# Fitting a helical minibinder to a baseplate wedge protein

A tryptophan sits on the surface of the target, in a patch of phenylalanines and aliphatic side chains with charged residues nearby. The target is a baseplate wedge protein, or possibly one domain of it, from an unclassified member of the Caudoviricetes. A 70-residue minibinder meets it with two helices. Structures and binding effects here are model predictions, so experiments might show something different.

Target sequence: MPSFFKKFPTLSYTVDGYNKDAMNIVTAAVLKRINVDKSYVYQSYDVPNGASAESLAYELYKDPTLCWVFFLVNGMVNPLLDWPMDDSVLEEFVVAKYGSLNAILYFTDLDGYRLDDVAEANVRAFIALGNPMPANVHPVTALESESEANRRRGKITIVAPRYINQFVDLFNKSIEGKV

Starting binder: DDDDDDDDDDEEIEELKEEFERLMKRLESIEEFLENADDDSEEQKRQKRYYKILKKLVKMEIEDIAEALS

Each variant is compared with its parent, the best design up to that point. Mutations are always in the binder, and target residues are labeled as such.

## The core contacts of the two helices

Following Lys56 to Arg and Leu57 to Phe, the binder is predicted to bind far more weakly. In the parent's second helix, Leu57 nestles against the target's Val26, Val30 and Phe171, while Lys56 lies against target Ile175 and hydrogen bonds to its backbone. A rigid ring may not fit where leucine does, but the variant has no reliable bound position, and either mutation could be responsible.

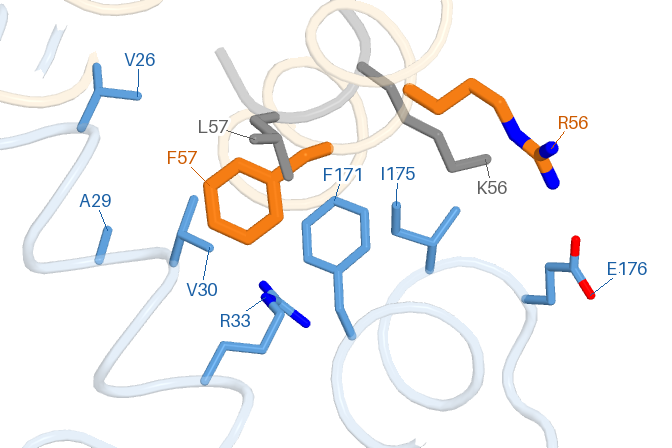
Leu57 to Phe and Lys56 to Arg near target Val26, Val30, Phe171 and Ile175, with old side chains gray, new ones orange and target residues blue. Dashes in these pictures mark polar contacts in a single prediction; the text follows the consensus of the predictions, so the two can differ.

Judged against the parent, Arg22 to Trp with Val58 to Leu confers greatly diminished predicted binding. Both original residues are marginal: Arg22, on the first helix, grazes target Tyr18, Asp21 and Ala22, and Val58, on the second, just reaches target Val26. Light contact may not mean there is room for more bulk, though the variant cannot be placed confidently enough to tell.

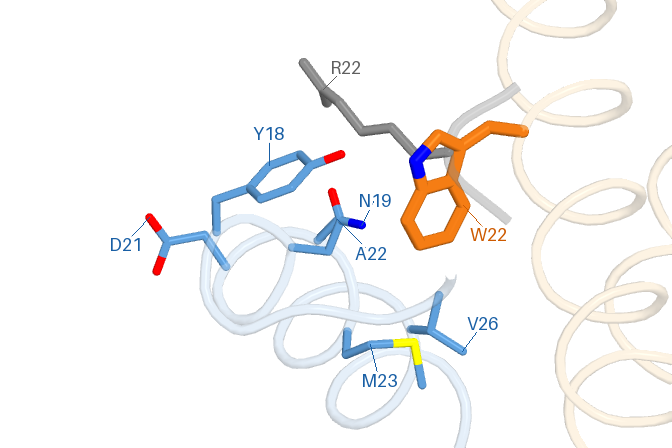
Arg22 to Trp beside target Tyr18, Asp21 and Ala22.

Glu42 to Asp and Tyr50 to Phe in the second helix: likely a far poorer binder than the parent. Glu42 has no lasting contact, whereas Tyr50 rests against target Phe71, Leu72 and Pro79 and hydrogen bonds to the backbone of target Phe71 and Met76. Phenylalanine keeps the ring but lacks the hydroxyl for those bonds. That is a plausible cause, although the mutations come together and the variant's placement is uncertain.

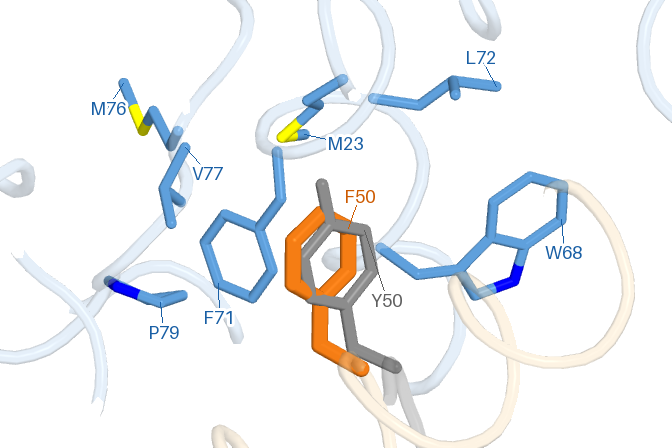
Tyr50 to Phe among target Phe71, Leu72, Met76 and Pro79.

When Glu19 to Gln and Phe33 to Tyr are modeled, the complex is stabilized. Both lie on the first helix. Gln19 sheds a negative charge while keeping the contact with target Ile25, and Tyr33 settles against target Leu11, where phenylalanine had no steady partner. A neutral residue beside a hydrophobic one could help, as could the added packing. Both mutations carry forward into the new parent.

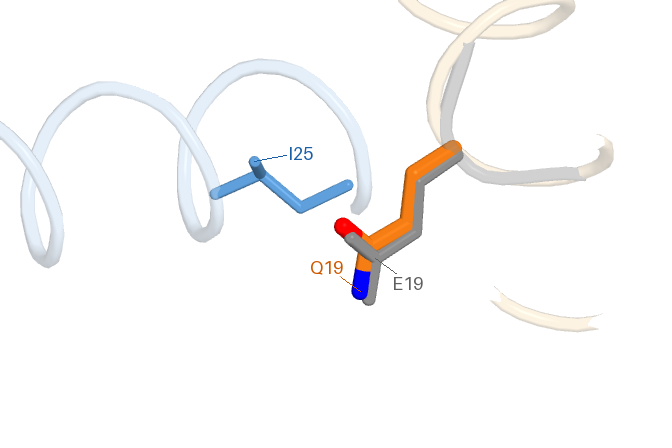
Glu19 to Gln next to target Ile25.

## The target's Val77 loop and the neighboring helices

Under Gln47 to Leu, predicted affinity moves sharply downward. From the second helix, Gln47 hydrogen bonds to target Asn78 and to the backbone of target Leu80, and also leans on that leucine. Leu47 touches target Pro79 and Leu80, but its side chain cannot hydrogen bond. In this parent, the extra packing apparently does not repay the lost polar contacts.

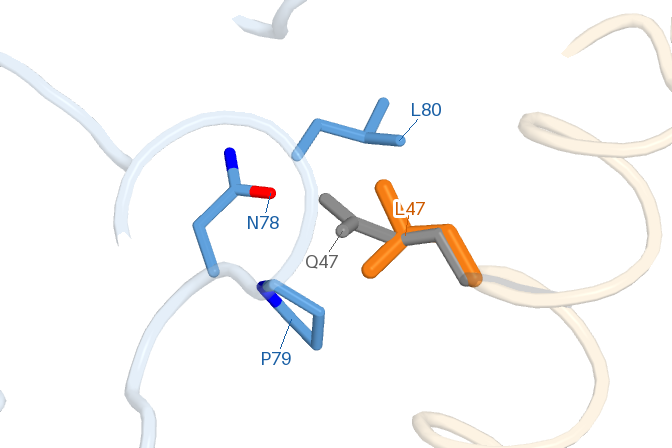
Gln47 to Leu beside target Asn78, Pro79 and Leu80.

With Gln47 to Met, the binder likely ranks below the parent. Methionine makes the same trade, giving up the hydrogen bonds to lie against target Pro79 and Leu80. The penalty is smaller than for leucine, perhaps because an unbranched chain adapts more easily. Gln47 stays.

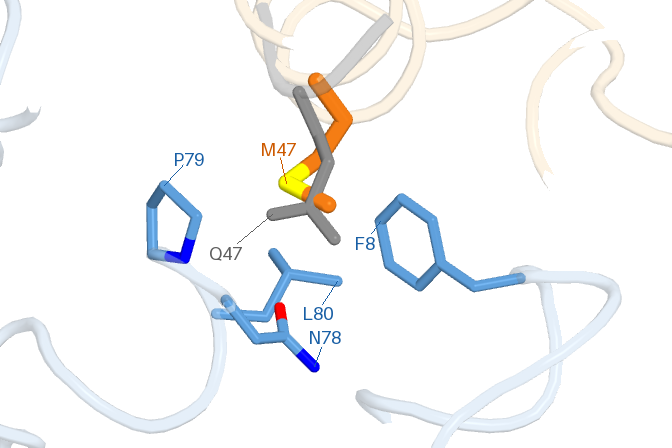
Gln47 to Met with target Phe8, Asn78, Pro79 and Leu80.

Following Arg26 to Asn and Glu61 to Gln, binding is predicted to weaken. On the first helix, Arg26 stretches across target Asn19, Ala22 and Met23 and hydrogen bonds to the backbone of target Val77. The shorter asparagine instead touches target Tyr18 and bonds to the backbone of target Asn19. On the second helix, Gln61 contacts target Val26 but forfeits the salt bridge to target Arg33. Binder Gln19 and Leu23 also leave target Ile25. Lost packing or lost charge pairing could explain the decline.

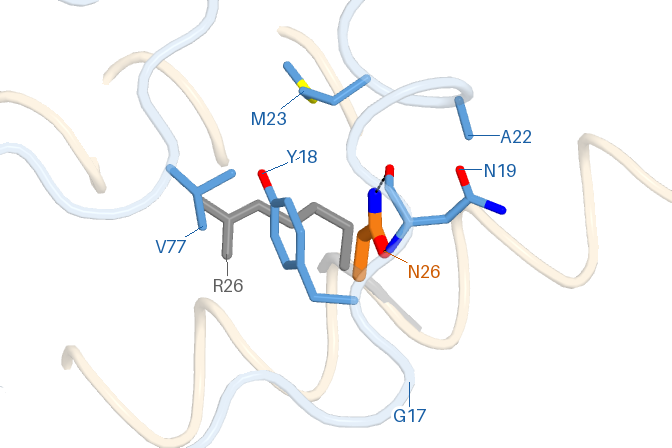
Arg26 to Asn near target Tyr18, Asn19, Ala22, Met23 and Val77.

Judged against the parent, Leu54 to Phe confers much poorer computed binding. Leu54, on the second helix, sits against target Met23, and the ring reaches target Val26 as well. Other contacts appear, including a salt bridge from binder Arg49 to target Glu54, but binder Tyr50 loses its hydrogen bond to the backbone of target Phe71. The larger residue may nudge the helix out of its best fit, so added contacts are no guarantee of improvement.

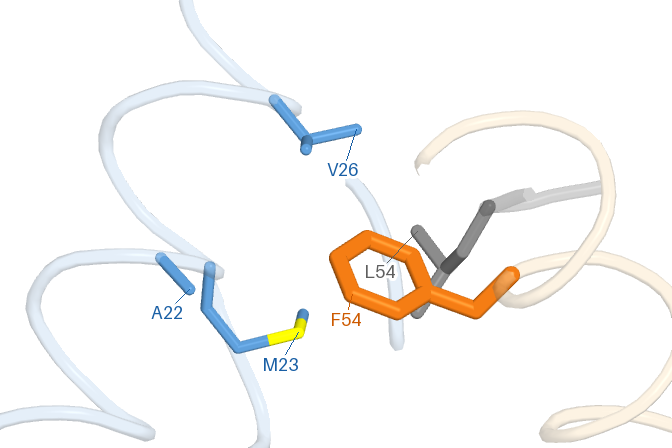
Leu54 to Phe facing target Ala22, Met23 and Val26.

Arg26 to Phe in the first helix: likely a better binder than the parent. The ring covers target Asn19, Ala22 and Met23 as arginine did, and lies against target Val77 in place of the hydrogen bond. Binder Tyr50 also gains contact with the target's tryptophan, Trp68, and binder Glu43 with target Leu80. This spot seems to reward nonpolar coverage, which phenylalanine supplies well, arginine partly and asparagine poorly. Phe26 joins the parent.

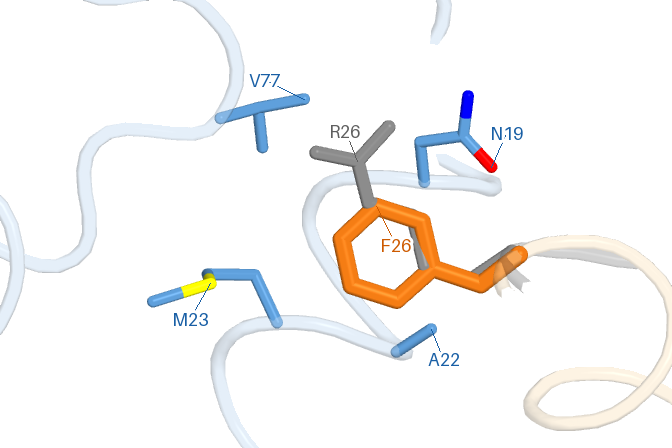
Arg26 to Phe among target Asn19, Ala22, Met23 and Val77.

When Gln47 to Leu is modeled together with Ile53 to Val, the stability of the complex is essentially unaffected. Leu47 again trades hydrogen bonds for packing, while the smaller Val53 keeps target Phe171 and loses target Trp68. Binder Lys56 gains a hydrogen bond to the backbone of target Ile175. The earlier leucine penalty is not apparent, and either Val53 or the Phe26 background might account for that. The parent is retained.

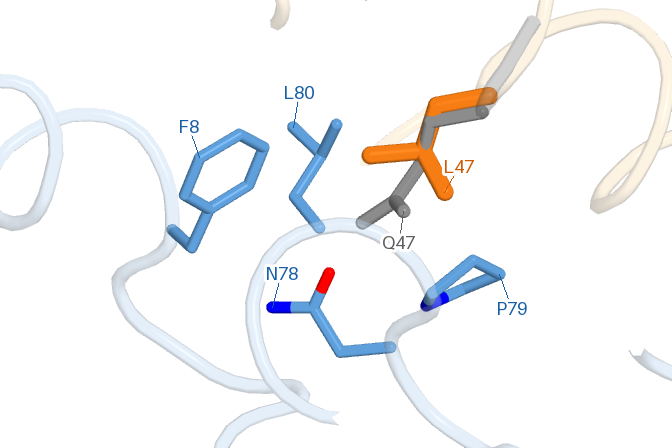
Gln47 to Leu near target Phe8, Asn78, Pro79 and Leu80.

## The first helix along target Leu11 and Ile25

Under Ser29 to Asp and Glu43 to Gln, predicted affinity moves upward. Ser29 only brushes target Asn19, whereas aspartate, a good hydrogen bond acceptor, bonds to it and also touches target Leu11. On the second helix, Gln43 keeps the contact with target Leu80 without bringing a charge to it. These changes may outweigh binder Gln47 losing its backbone hydrogen bond and binder Tyr50 leaving target Trp68. Neither mutation is tested alone, and both pass into the new parent.

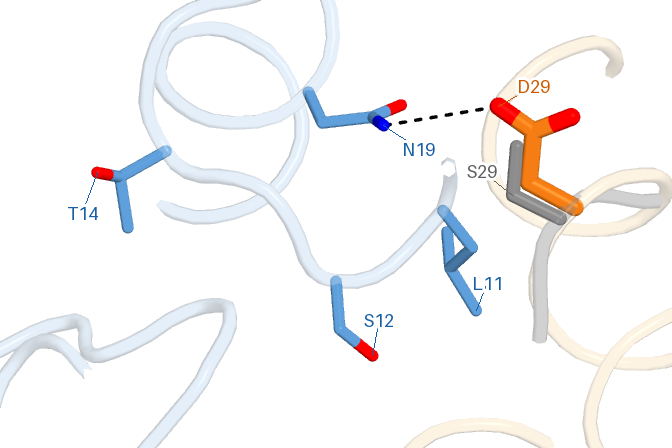
Ser29 to Asp with target Leu11, Ser12, Thr14 and Asn19.

With Leu23 to Glu and Ile30 to Met, the binder likely ranks far below the parent. Leu23 fits against target Ala22 and Ile25, but glutamate hardly reaches the alanine. Position 30 swaps target Leu11 for target Phe8, and the whole binder shifts, breaking the salt bridge between its Arg22 and target Asp21. A carboxylate on a nonpolar surface is a likely culprit, though methionine may contribute.

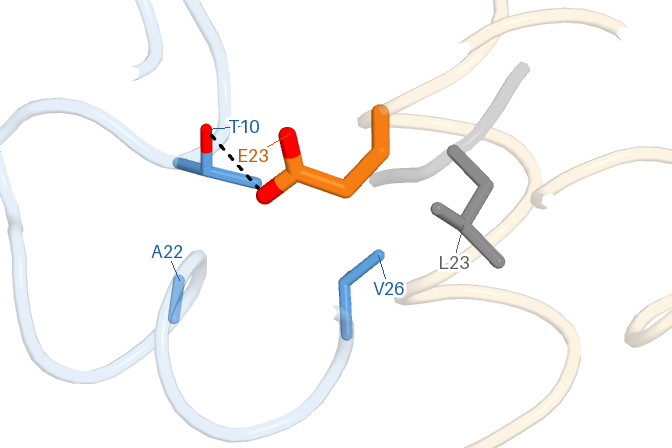
Leu23 to Glu near target Thr10, Ala22 and Val26, with the old binder laid onto the new pose.

## The rims near target Glu54 and Tyr18

Following Gln47 to Met and Arg49 to His, the binder is expected to bind about as strongly as before. Met47 gives up the hydrogen bond to target Asn78 and rests on target Pro79 and Leu80. His49 reaches target Trp68, where arginine had no regular contact, while binder Arg46 loses its salt bridge to target Glu54. Gains and losses may cancel, and neither mutation is kept.

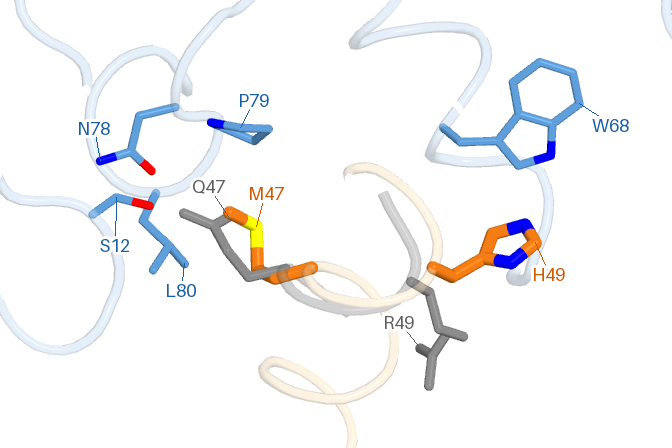
Gln47 to Met and Arg49 to His with target Trp68, Asn78, Pro79 and Leu80.

Judged against the parent, Arg46 to Asn confers no real change in predicted binding. Arginine pairs with target Glu54 and lies along target Cys67 and Phe71. Asparagine hydrogen bonds to the same glutamate and keeps the cysteine contact, and binder Gln43 now bonds to that glutamate too. Neutral donors seem able to stand in for the salt bridge, but with no gain, Arg46 stays.

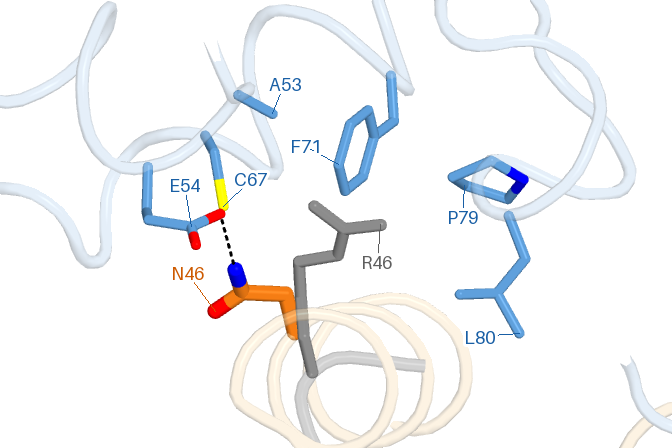
Arg46 to Asn beside target Glu54, Cys67 and Phe71.

Glu18 to Arg and Lys25 to Met in the first helix: likely on par with the parent. Position 18 makes no consistent contact with either side chain. Met25 touches target Tyr18, which lysine does not steadily do in this parent, but the contact may be too peripheral to matter. The parent is unchanged.

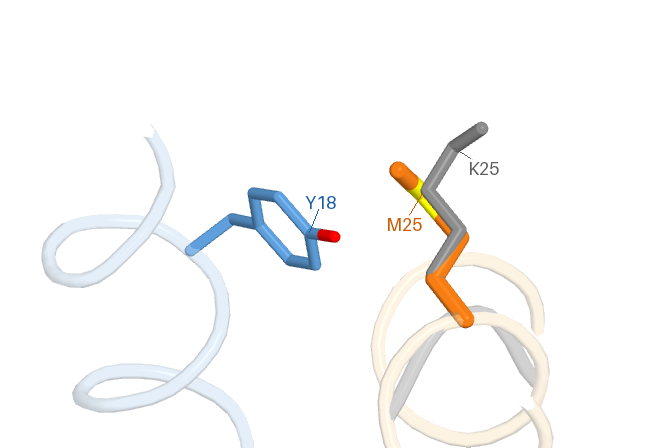
Lys25 to Met next to target Tyr18.

When Glu18 to Arg is modeled alone, the complex is about as stable as before. Neither residue engages the target, which probably explains why even a charge reversal has so little effect. Glu18 remains.

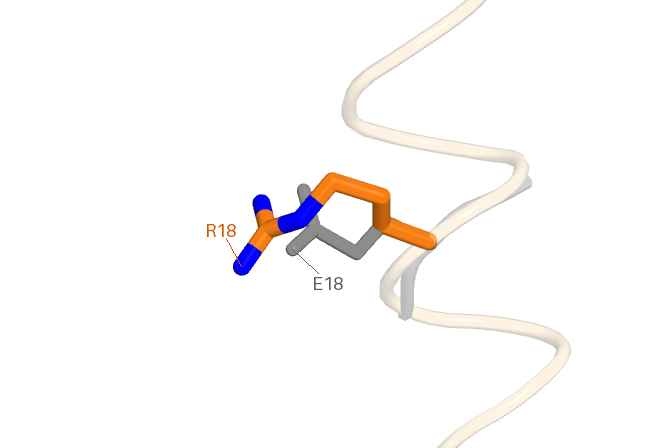
Glu18 to Arg, with no target residue close enough to be drawn.

## The whole interface

The best design overall carries Glu19 to Gln, Arg26 to Phe, Ser29 to Asp, Phe33 to Tyr and Glu43 to Gln. It is predicted to bind far better than the starting design, and its interface is modeled with confidence.

Final binder: DDDDDDDDDDEEIEELKEQFERLMKFLEDIEEYLENADDDSEQQKRQKRYYKILKKLVKMEIEDIAEALS

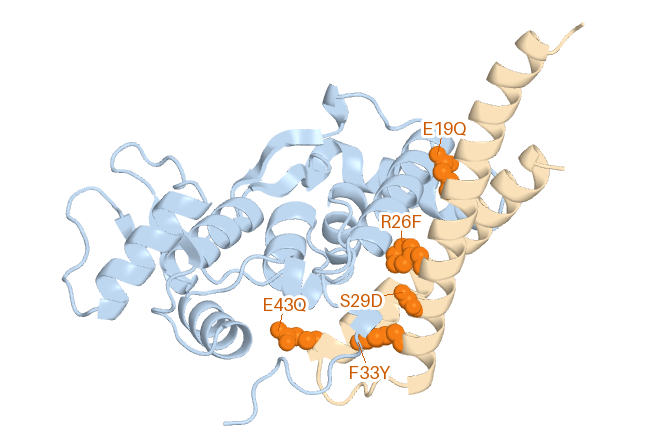
The final complex, with the target pale blue, the binder pale orange and side chains that differ from the start as orange spheres.

On the binder's first helix, the predictions favor nonpolar coverage: leucine at 23 against target Ala22 and Ile25, and phenylalanine at 26 over target Ala22 and Met23. Phe26 is the only gain traced to a single mutation. Asp29 and Tyr33 extend this face toward target Leu11, and each arrives alongside a change from glutamate to glutamine next to a hydrophobic target residue.

On the second helix, the favored design keeps Tyr50, with its hydroxyl bonded to the target's backbone, and leucines at 54 and 57. Glutamine is the safest choice at 47, opposite target Asn78, although nonpolar replacements are tolerated in some combinations. Binder Asp64 pairs with target Arg33, and either arginine or asparagine at 46 serves target Glu54.

The predictions argue against phenylalanine at 54 and, less directly because the mutations come in pairs, against extra bulk at 22, 57 or 58, a charge at 23, or removing the hydroxyl at 50.